Side-chain changes in a nanobody against ribosomal protein L33

The target was 50S ribosomal protein L33 from Deinococcus, or possibly one domain of it. Its binding site consisted mostly of loops, with short stretches of strand and helix.

Target sequence: MSYVVMVTRSTEDPKTPLHRFRLTDAEGQPAVFSEMAEAERMRAQHLSTFPSDQAEVVPADQADHGQP

Starting nanobody: QVQLQESGGGLVMTGGSLRLSCAVSGRIDIVNAVAWFRQAPGKEREFVSGMFLATGRTYSADSVKDRFTISRDKTKNTVYLQMNSLKPEDTAVYYCAAALMGQPLNLAKPEDYRYWGQGTQVTVSS

This is the structural model for those sequences.
Amino acid sequence: MSYVVMVTRSTEDPKTPLHRFRLTDAEGQPAVFSEMAEAERMRAQHLSTFPSDQAEVVPADQADHGQP
Amino acid sequence: QVQLQESGGGLVMTGGSLRLSCAVSGRIDIVNAVAWFRQAPGKEREFVSGMFLATGRTYSADSVKDRFTISRDKTKNTVYLQMNSLKPEDTAVYYCAAALMGQPLNLAKPEDYRYWGQGTQVTVSS
Repeated sequence: MSYVVMVTRSTEDPKTPLHRFRLTDAEGQPAVFSEMAEAERMRAQHLSTFPSDQAEVVPADQADHGQP
Repeated sequence: QVQLQESGGGLVMTGGSLRLSCAVSGRIDIVNAVAWFRQAPGKEREFVSGMFLATGRTYSADSVKDRFTISRDKTKNTVYLQMNSLKPEDTAVYYCAAALMGQPLNLAKPEDYRYWGQGTQVTVSS
């Protein structure tokens, strides 16, 4: 099972893709993790940089992309 | 949280060169990419050249890739656009922009950039 980190950035307009998105790599591409522990480490690293964001690890087949 | 200040614009003759500077200050640690865009009167803002800060990888628009080079001085937190072989069609206001880490990013999409400078005018005369 693959995992992603879903980020919600409440300071961004909910109608834009910058409000809720999959965590990306260093070149802005969505990241996928083969193990939950890897995803949890990346979630924690993201929150240390952006402490006002919310982030959760979810299975890749349950990820959403934000809704208008 | 991030401020950008462009400088180095001006009037130059066709065939000449200019180097634009973008000084980046504030929470530089949250910035994933810096890019240059330009806007001529009556036209939409268009991508010129951009850089991913973590990897150093760069991309330039086809119209400028043989003439313009983006670079960075990490010690001064400054990104440069070296513009050579300038043409009248390069006349525009040039903006630098910064995109945040973690989010989706297409370097060429202005909508993906959160912070913008005020712009610097480049005028290329015949």

Residues were numbered sequentially along each chain, not by an antibody scheme. The starting binder's CDR1 reached the target's Thr49 and Phe50, and its CDR2 gathered around Glu27. CDR3 lay against the target's Leu18, Phe21 and Phe50 and made polar contacts with Glu12, Thr24 and Gly28. All structures and changes in binding described here were computed, not measured. Each variant was built on the current lead, the best design up to that point.

Next to the starting design, the p.Arg114Asn variant was predicted to bind the target better. In CDR3, a salt bridge to the target's Glu12 became a hydrogen bond from a shorter, neutral amide. Elsewhere, the binder's Asn32 gained a hydrogen bond to the target's Ala26 backbone, and its Gln103 gained one to Arg9. The benefit may therefore have come from the way the whole binder settled. This variant became the current lead.

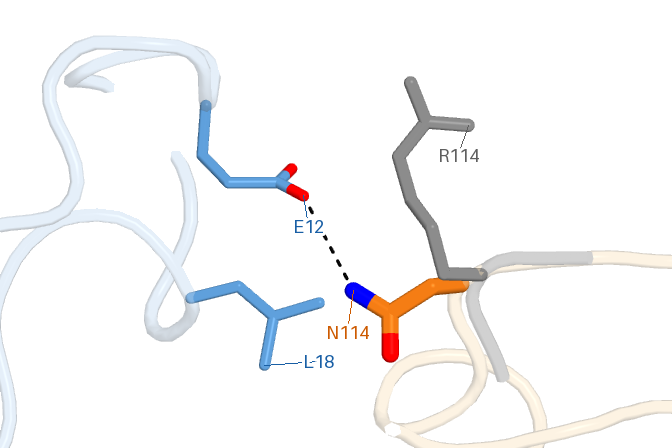
The p.Arg114Asn mutation near the target's Glu12 and Leu18, with the old side chain gray, the new one orange and target residues blue. Dashes in these pictures mark polar contacts in a single prediction; a bond that most other predictions lack is treated as absent in the text.

Predicted binding after p.Gln103Ser deteriorated sharply. This CDR3 glutamine had rested against the target's Leu18 and Phe21, hydrogen-bonding to Arg9 and, through its own backbone, to Thr24. With serine, the binder could not be placed reliably. The shorter side chain probably supplied too little contact surface for this lead.

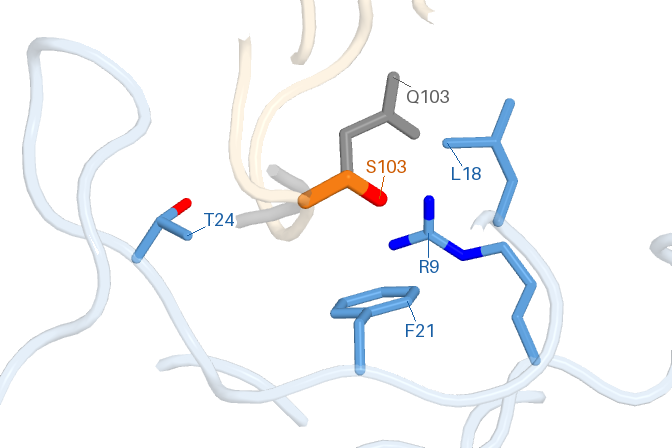
The p.Gln103Ser variant laid onto the earlier pose, with the target's Arg9, Leu18, Phe21 and Thr24.

With p.Gly102Met+p.Gln103Ser, the binder's modelled hold on the target loosened greatly. The binder's Gly102 had used its backbone to hydrogen-bond with the target's Thr24, and now no dependable arrangement emerged. Serine alone had been similarly damaging, so the pair revealed little about methionine.

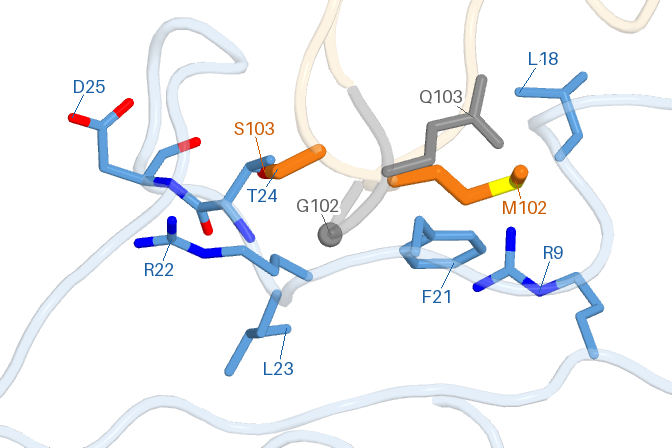
The p.Gly102Met+p.Gln103Ser variant laid onto the earlier pose, with the target's Arg9, Leu18, Phe21 and Thr24.

Compared with the current lead, the p.Gly102Met variant was expected to bind far worse. Methionine alone was enough to leave the binding position uncertain. Glycine allows close approach and unusual backbone angles, so a side chain here may have disturbed the pairing with the target's Thr24.

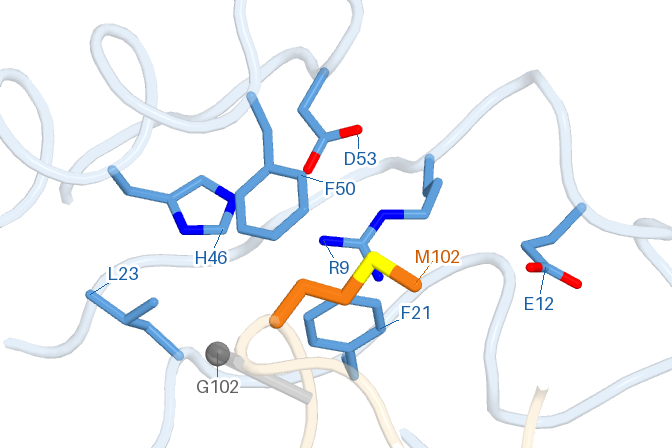
The p.Gly102Met variant laid onto the earlier pose, near the target's Leu23, His46 and Phe50.

Computed binding after p.Gln103Val fell steeply, and again no trustworthy complex was obtained. Valine is short and branched, with no polar group to offer the target's Arg9. Hydrophobicity alone apparently could not replace glutamine's reach toward Leu18 and Phe21.

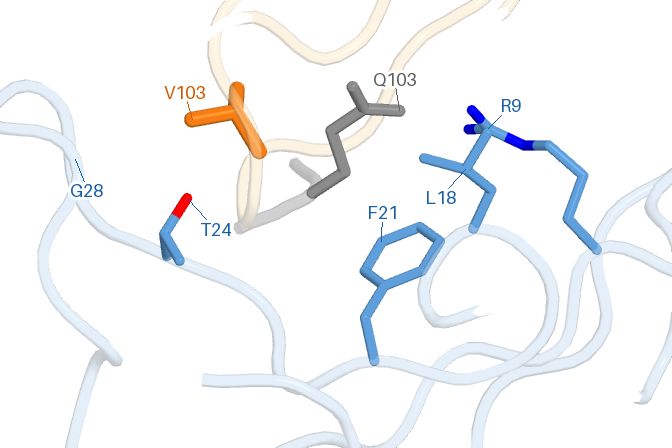
The p.Gln103Val mutation with the target's Arg9, Leu18, Phe21 and Thr24.

With p.Gln103Ser+p.Asp112Tyr, the predicted hold was essentially unchanged. Ser103 lacked glutamine's contact with the target's Leu18 but kept those with Arg9, Phe21 and Thr24. Further along CDR3, Asp112 had made no lasting contact, whereas tyrosine lay against the target's Pro17. Since serine alone had fared so poorly, the tyrosine seemed to compensate for it. The lead stayed as it was.

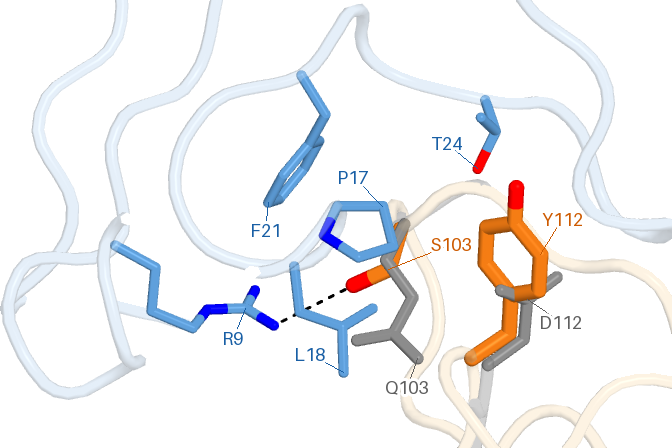
The p.Gln103Ser+p.Asp112Tyr mutations with the target's Arg9, Pro17, Leu18, Phe21 and Thr24.

Against the current lead, the p.Gly102Glu variant was predicted to bind much worse. Glycine's backbone pairing with the target's Thr24 gave way to an unresolved binding position. Glutamate added both bulk and a charge that would be costly to bury, and either could have contributed.

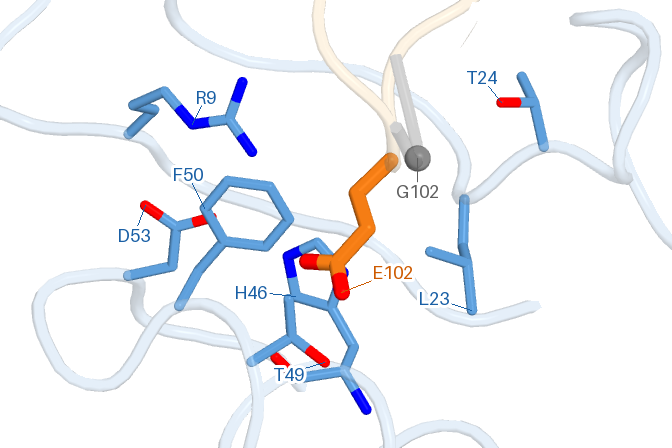
The p.Gly102Glu variant laid onto the earlier pose, near the target's Leu23, Thr24, His46 and Phe50.

Modelled binding after p.Gly102Tyr also deteriorated greatly, with no reliable placement of the binder. A neutral ring had fared like methionine and glutamate, suggesting that this lead had little tolerance for large side chains beside the target's Thr24, whatever their chemistry.

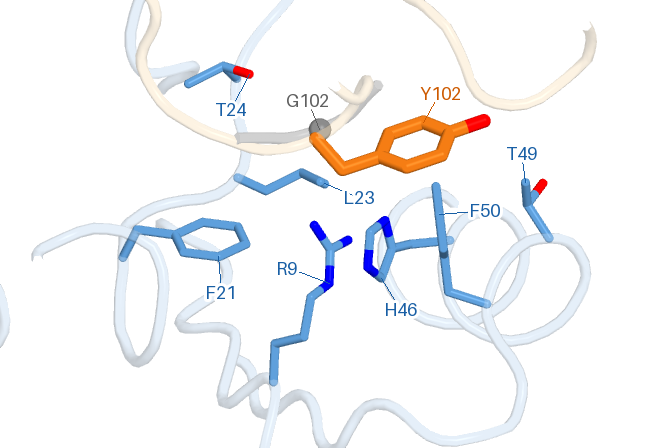
The p.Gly102Tyr variant laid onto the earlier pose, near the target's Leu23, Thr24, His46 and Phe50.

With p.Ile30Val, the expected hold stayed about the same. Both residues at this CDR1 position touched the target's Phe50, so isoleucine's extra carbon appeared dispensable. The lead kept isoleucine.

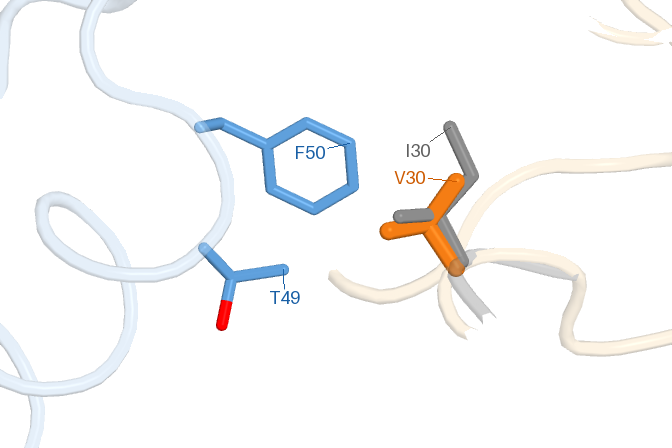
The p.Ile30Val mutation beside the target's Thr49 and Phe50.

Next to the current lead, the p.Met101Ala+p.Asn114Arg variant was computed to bind far worse. The binder's Met101 had leaned on the target's Phe50 and its Asn114 had bonded to Glu12, but the variant yielded no credible complex. Losing methionine's hydrophobic surface was a plausible cause. Position 114 had also reverted to the less favored arginine, however, and alanine was never tested alone.

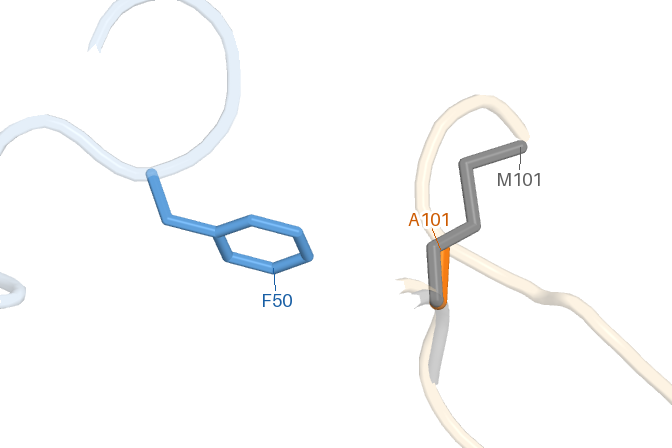
The p.Met101Ala mutation laid onto the earlier pose, beside the target's Phe50.

Predicted binding after p.Asp112Tyr improved. An aspartate with no steady partner became an aromatic ring against the target's Pro17. Proline rings fit well on aromatic faces, which probably explained the gain, even though the binder's Thr55 lost its hydrogen bond to the target's Glu27. This variant became the current lead.

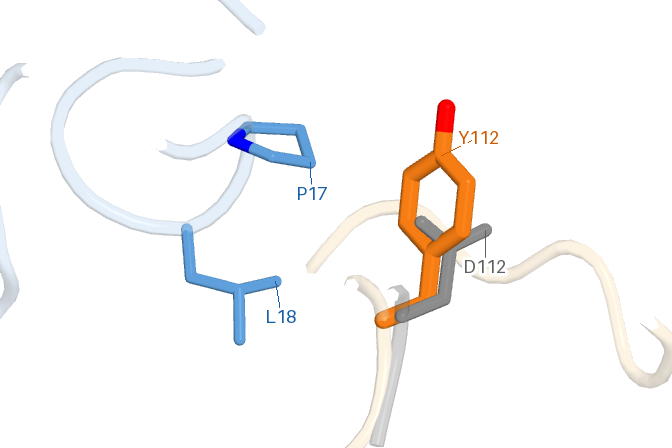
The p.Asp112Tyr mutation beside the target's Pro17 and Leu18.

With p.Gly102Met on this lead, the modelled hold was about the same. Methionine gave up glycine's backbone bonding to the target's Thr24 and instead nestled against His46, Thr49 and Phe50. The same mutation had been very damaging before the binder carried Tyr112. The tyrosine may have steadied the complex enough to permit this exchange of contacts. Glycine was retained.

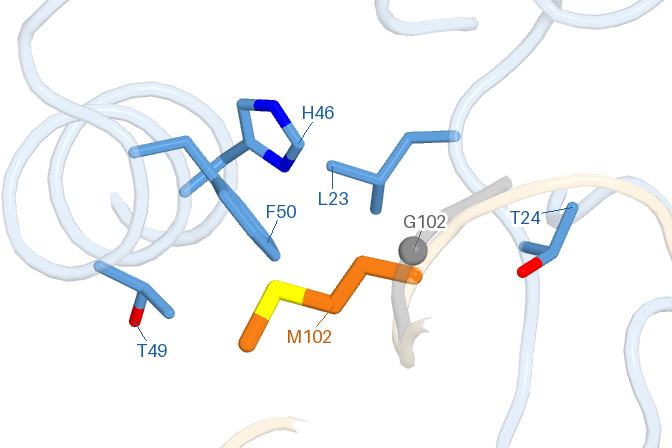
The p.Gly102Met mutation with the target's Thr24, His46, Thr49 and Phe50.

Relative to the current lead, the p.Arg27Lys variant was predicted to bind about equally well. This CDR1 arginine had initially bonded to the target's Thr49 backbone but by now only grazed that residue, and lysine found no steady partner. The binder's Thr55 regained its bond to the target's Glu27. There had apparently been little to lose, and the mutation was not kept.

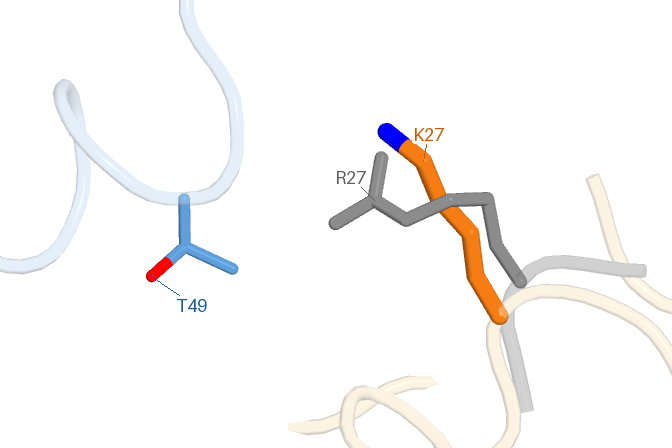
The p.Arg27Lys mutation near the target's Thr49.

Computed binding after p.Asn32Thr+p.Tyr112Phe remained comparable. In CDR1, threonine preserved asparagine's hydrogen bond to the target's Ala26 backbone. Phenylalanine covered the target's Pro17 as tyrosine had, suggesting that the ring mattered more than the hydroxyl. The bond from the binder's Thr55 to the target's Glu27 returned here too. Neither mutation was adopted.

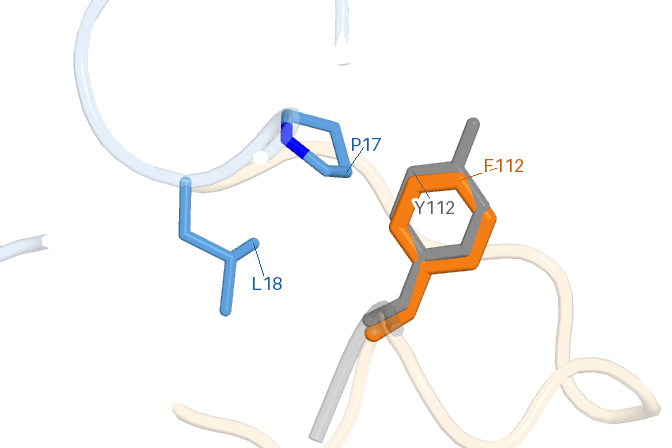
The p.Tyr112Phe mutation beside the target's Pro17 and Leu18.

With p.Asn32Thr alone, the predicted hold was again little changed, and the lead stood. A hydroxyl evidently served the target's Ala26 backbone about as well as an amide. This also made it unlikely that threonine had masked a large effect of Phe112.

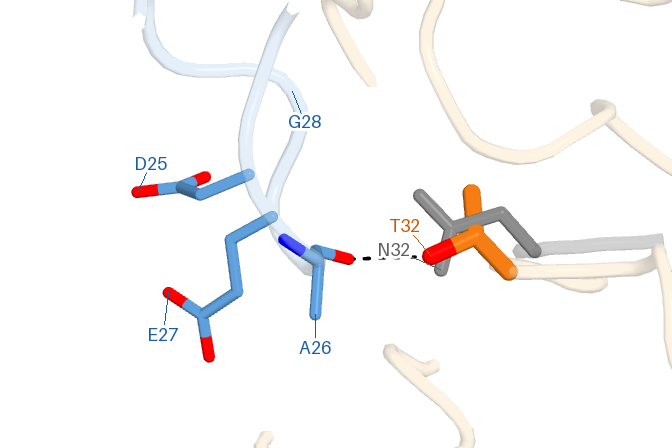
The p.Asn32Thr mutation with the target's Asp25, Ala26, Glu27 and Gly28.

Next to the current lead, the p.Ile28Thr+p.Leu105Val variant was expected to bind better. Neither residue at the binder's position 28, in CDR1, made steady contact. In CDR3, Val105 kept leucine's backbone hydrogen bond to the target's Gly28 and also fitted snugly against it. The binder's Thr55 both bonded to and pressed against the target's Glu27. Valine's compact shape may have suited a glycine neighbor, but neither mutation was tested alone. Both entered the current lead.

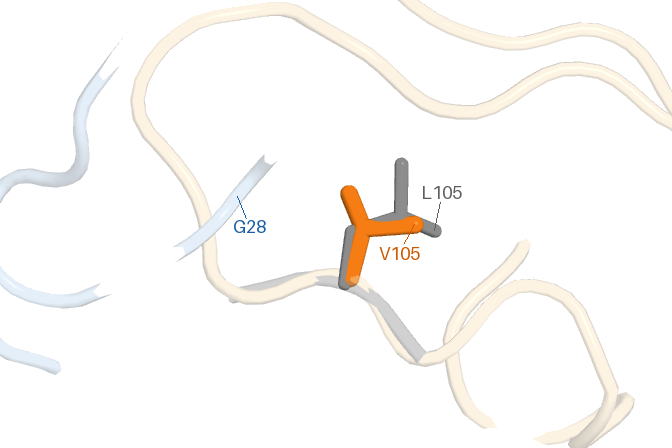
The p.Leu105Val mutation beside the target's Gly28.

Predicted binding after p.Phe52Tyr+p.Gly102Glu deteriorated sharply. In CDR2, Phe52 had rested on the target's Glu27, whereas tyrosine made no lasting contact. Glu102 touched the target's Leu23 but lacked glycine's bonding to Thr24. The binder's Arg57, Leu100 and Pro104 also lost their packing against the target's Glu27, Phe50 and Thr24, respectively. Glutamate had been damaging alone on an earlier lead, making it a likely contributor, while tyrosine's share remained unknown. Both were discarded.

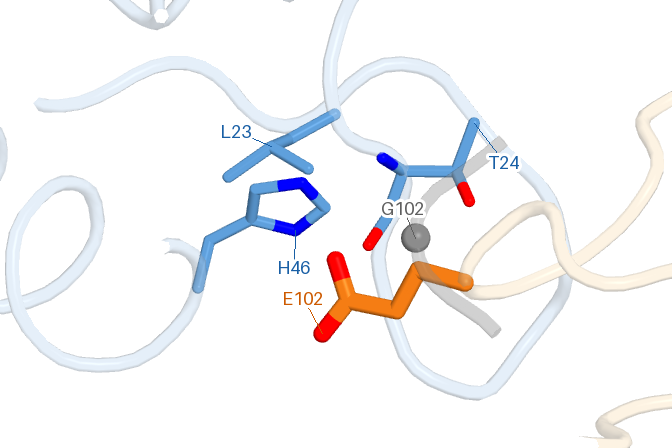
The p.Gly102Glu mutation with the target's Leu23, Thr24 and His46.

The best design overall carried p.Ile28Thr+p.Leu105Val+p.Asp112Tyr+p.Asn114 in place of the original residues, the last arising from p.Arg114Asn. It was predicted to bind far better than the starting nanobody, with a confidently modelled interface. Its Pro104, Asn106 and Tyr112 also touched the target's Pro68, Tyr112 bonded to the Gln67 backbone, and its Glu111 lay against Pro17.

Final nanobody: QVQLQESGGGLVMTGGSLRLSCAVSGRTDIVNAVAWFRQAPGKEREFVSGMFLATGRTYSADSVKDRFTISRDKTKNTVYLQMNSLKPEDTAVYYCAAALMGQPVNLAKPEYYNYWGQGTQVTVSS

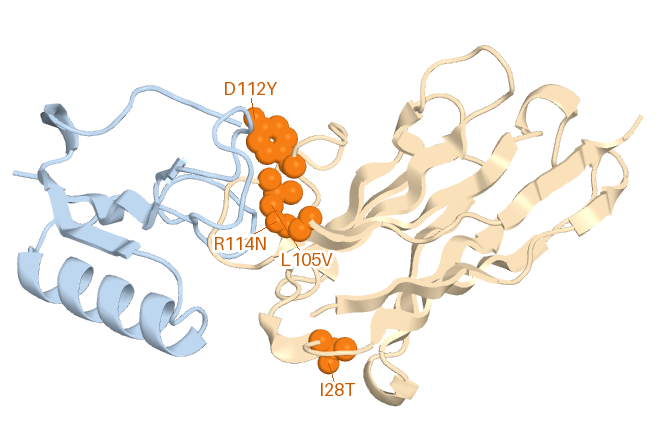
The whole final complex, with the target pale blue, the binder pale orange and side chains that differ from the start as orange spheres.

The predictions favored an interface carried mainly by the binder's CDR3. They called for glycine at 102 to pair with the target's Thr24, and for glutamine at 103 to reach Arg9, Leu18 and Phe21. They preferred an aromatic ring at 112 over the target's Pro17, and asparagine rather than arginine at 114 facing Glu12. Valine at 105 was favored in company with threonine at 28.

Around this core, the models kept the binder's hydrophobic Ile30, Leu100 and Met101 against the target's Phe50, and its Phe52, Thr55 and Arg57 around Glu27. Position 32 accepted either small hydrogen-bond donor tried, and conservative changes at 27 and 30 mattered little. The predictions argued against large side chains at 102 and short ones at 103. Methionine and serine, respectively, were tolerated there only with Tyr112 present, and neither brought a gain. Trimming Met101 or adding a hydroxyl to Phe52 also warranted caution, although each was seen only alongside another unfavorable mutation.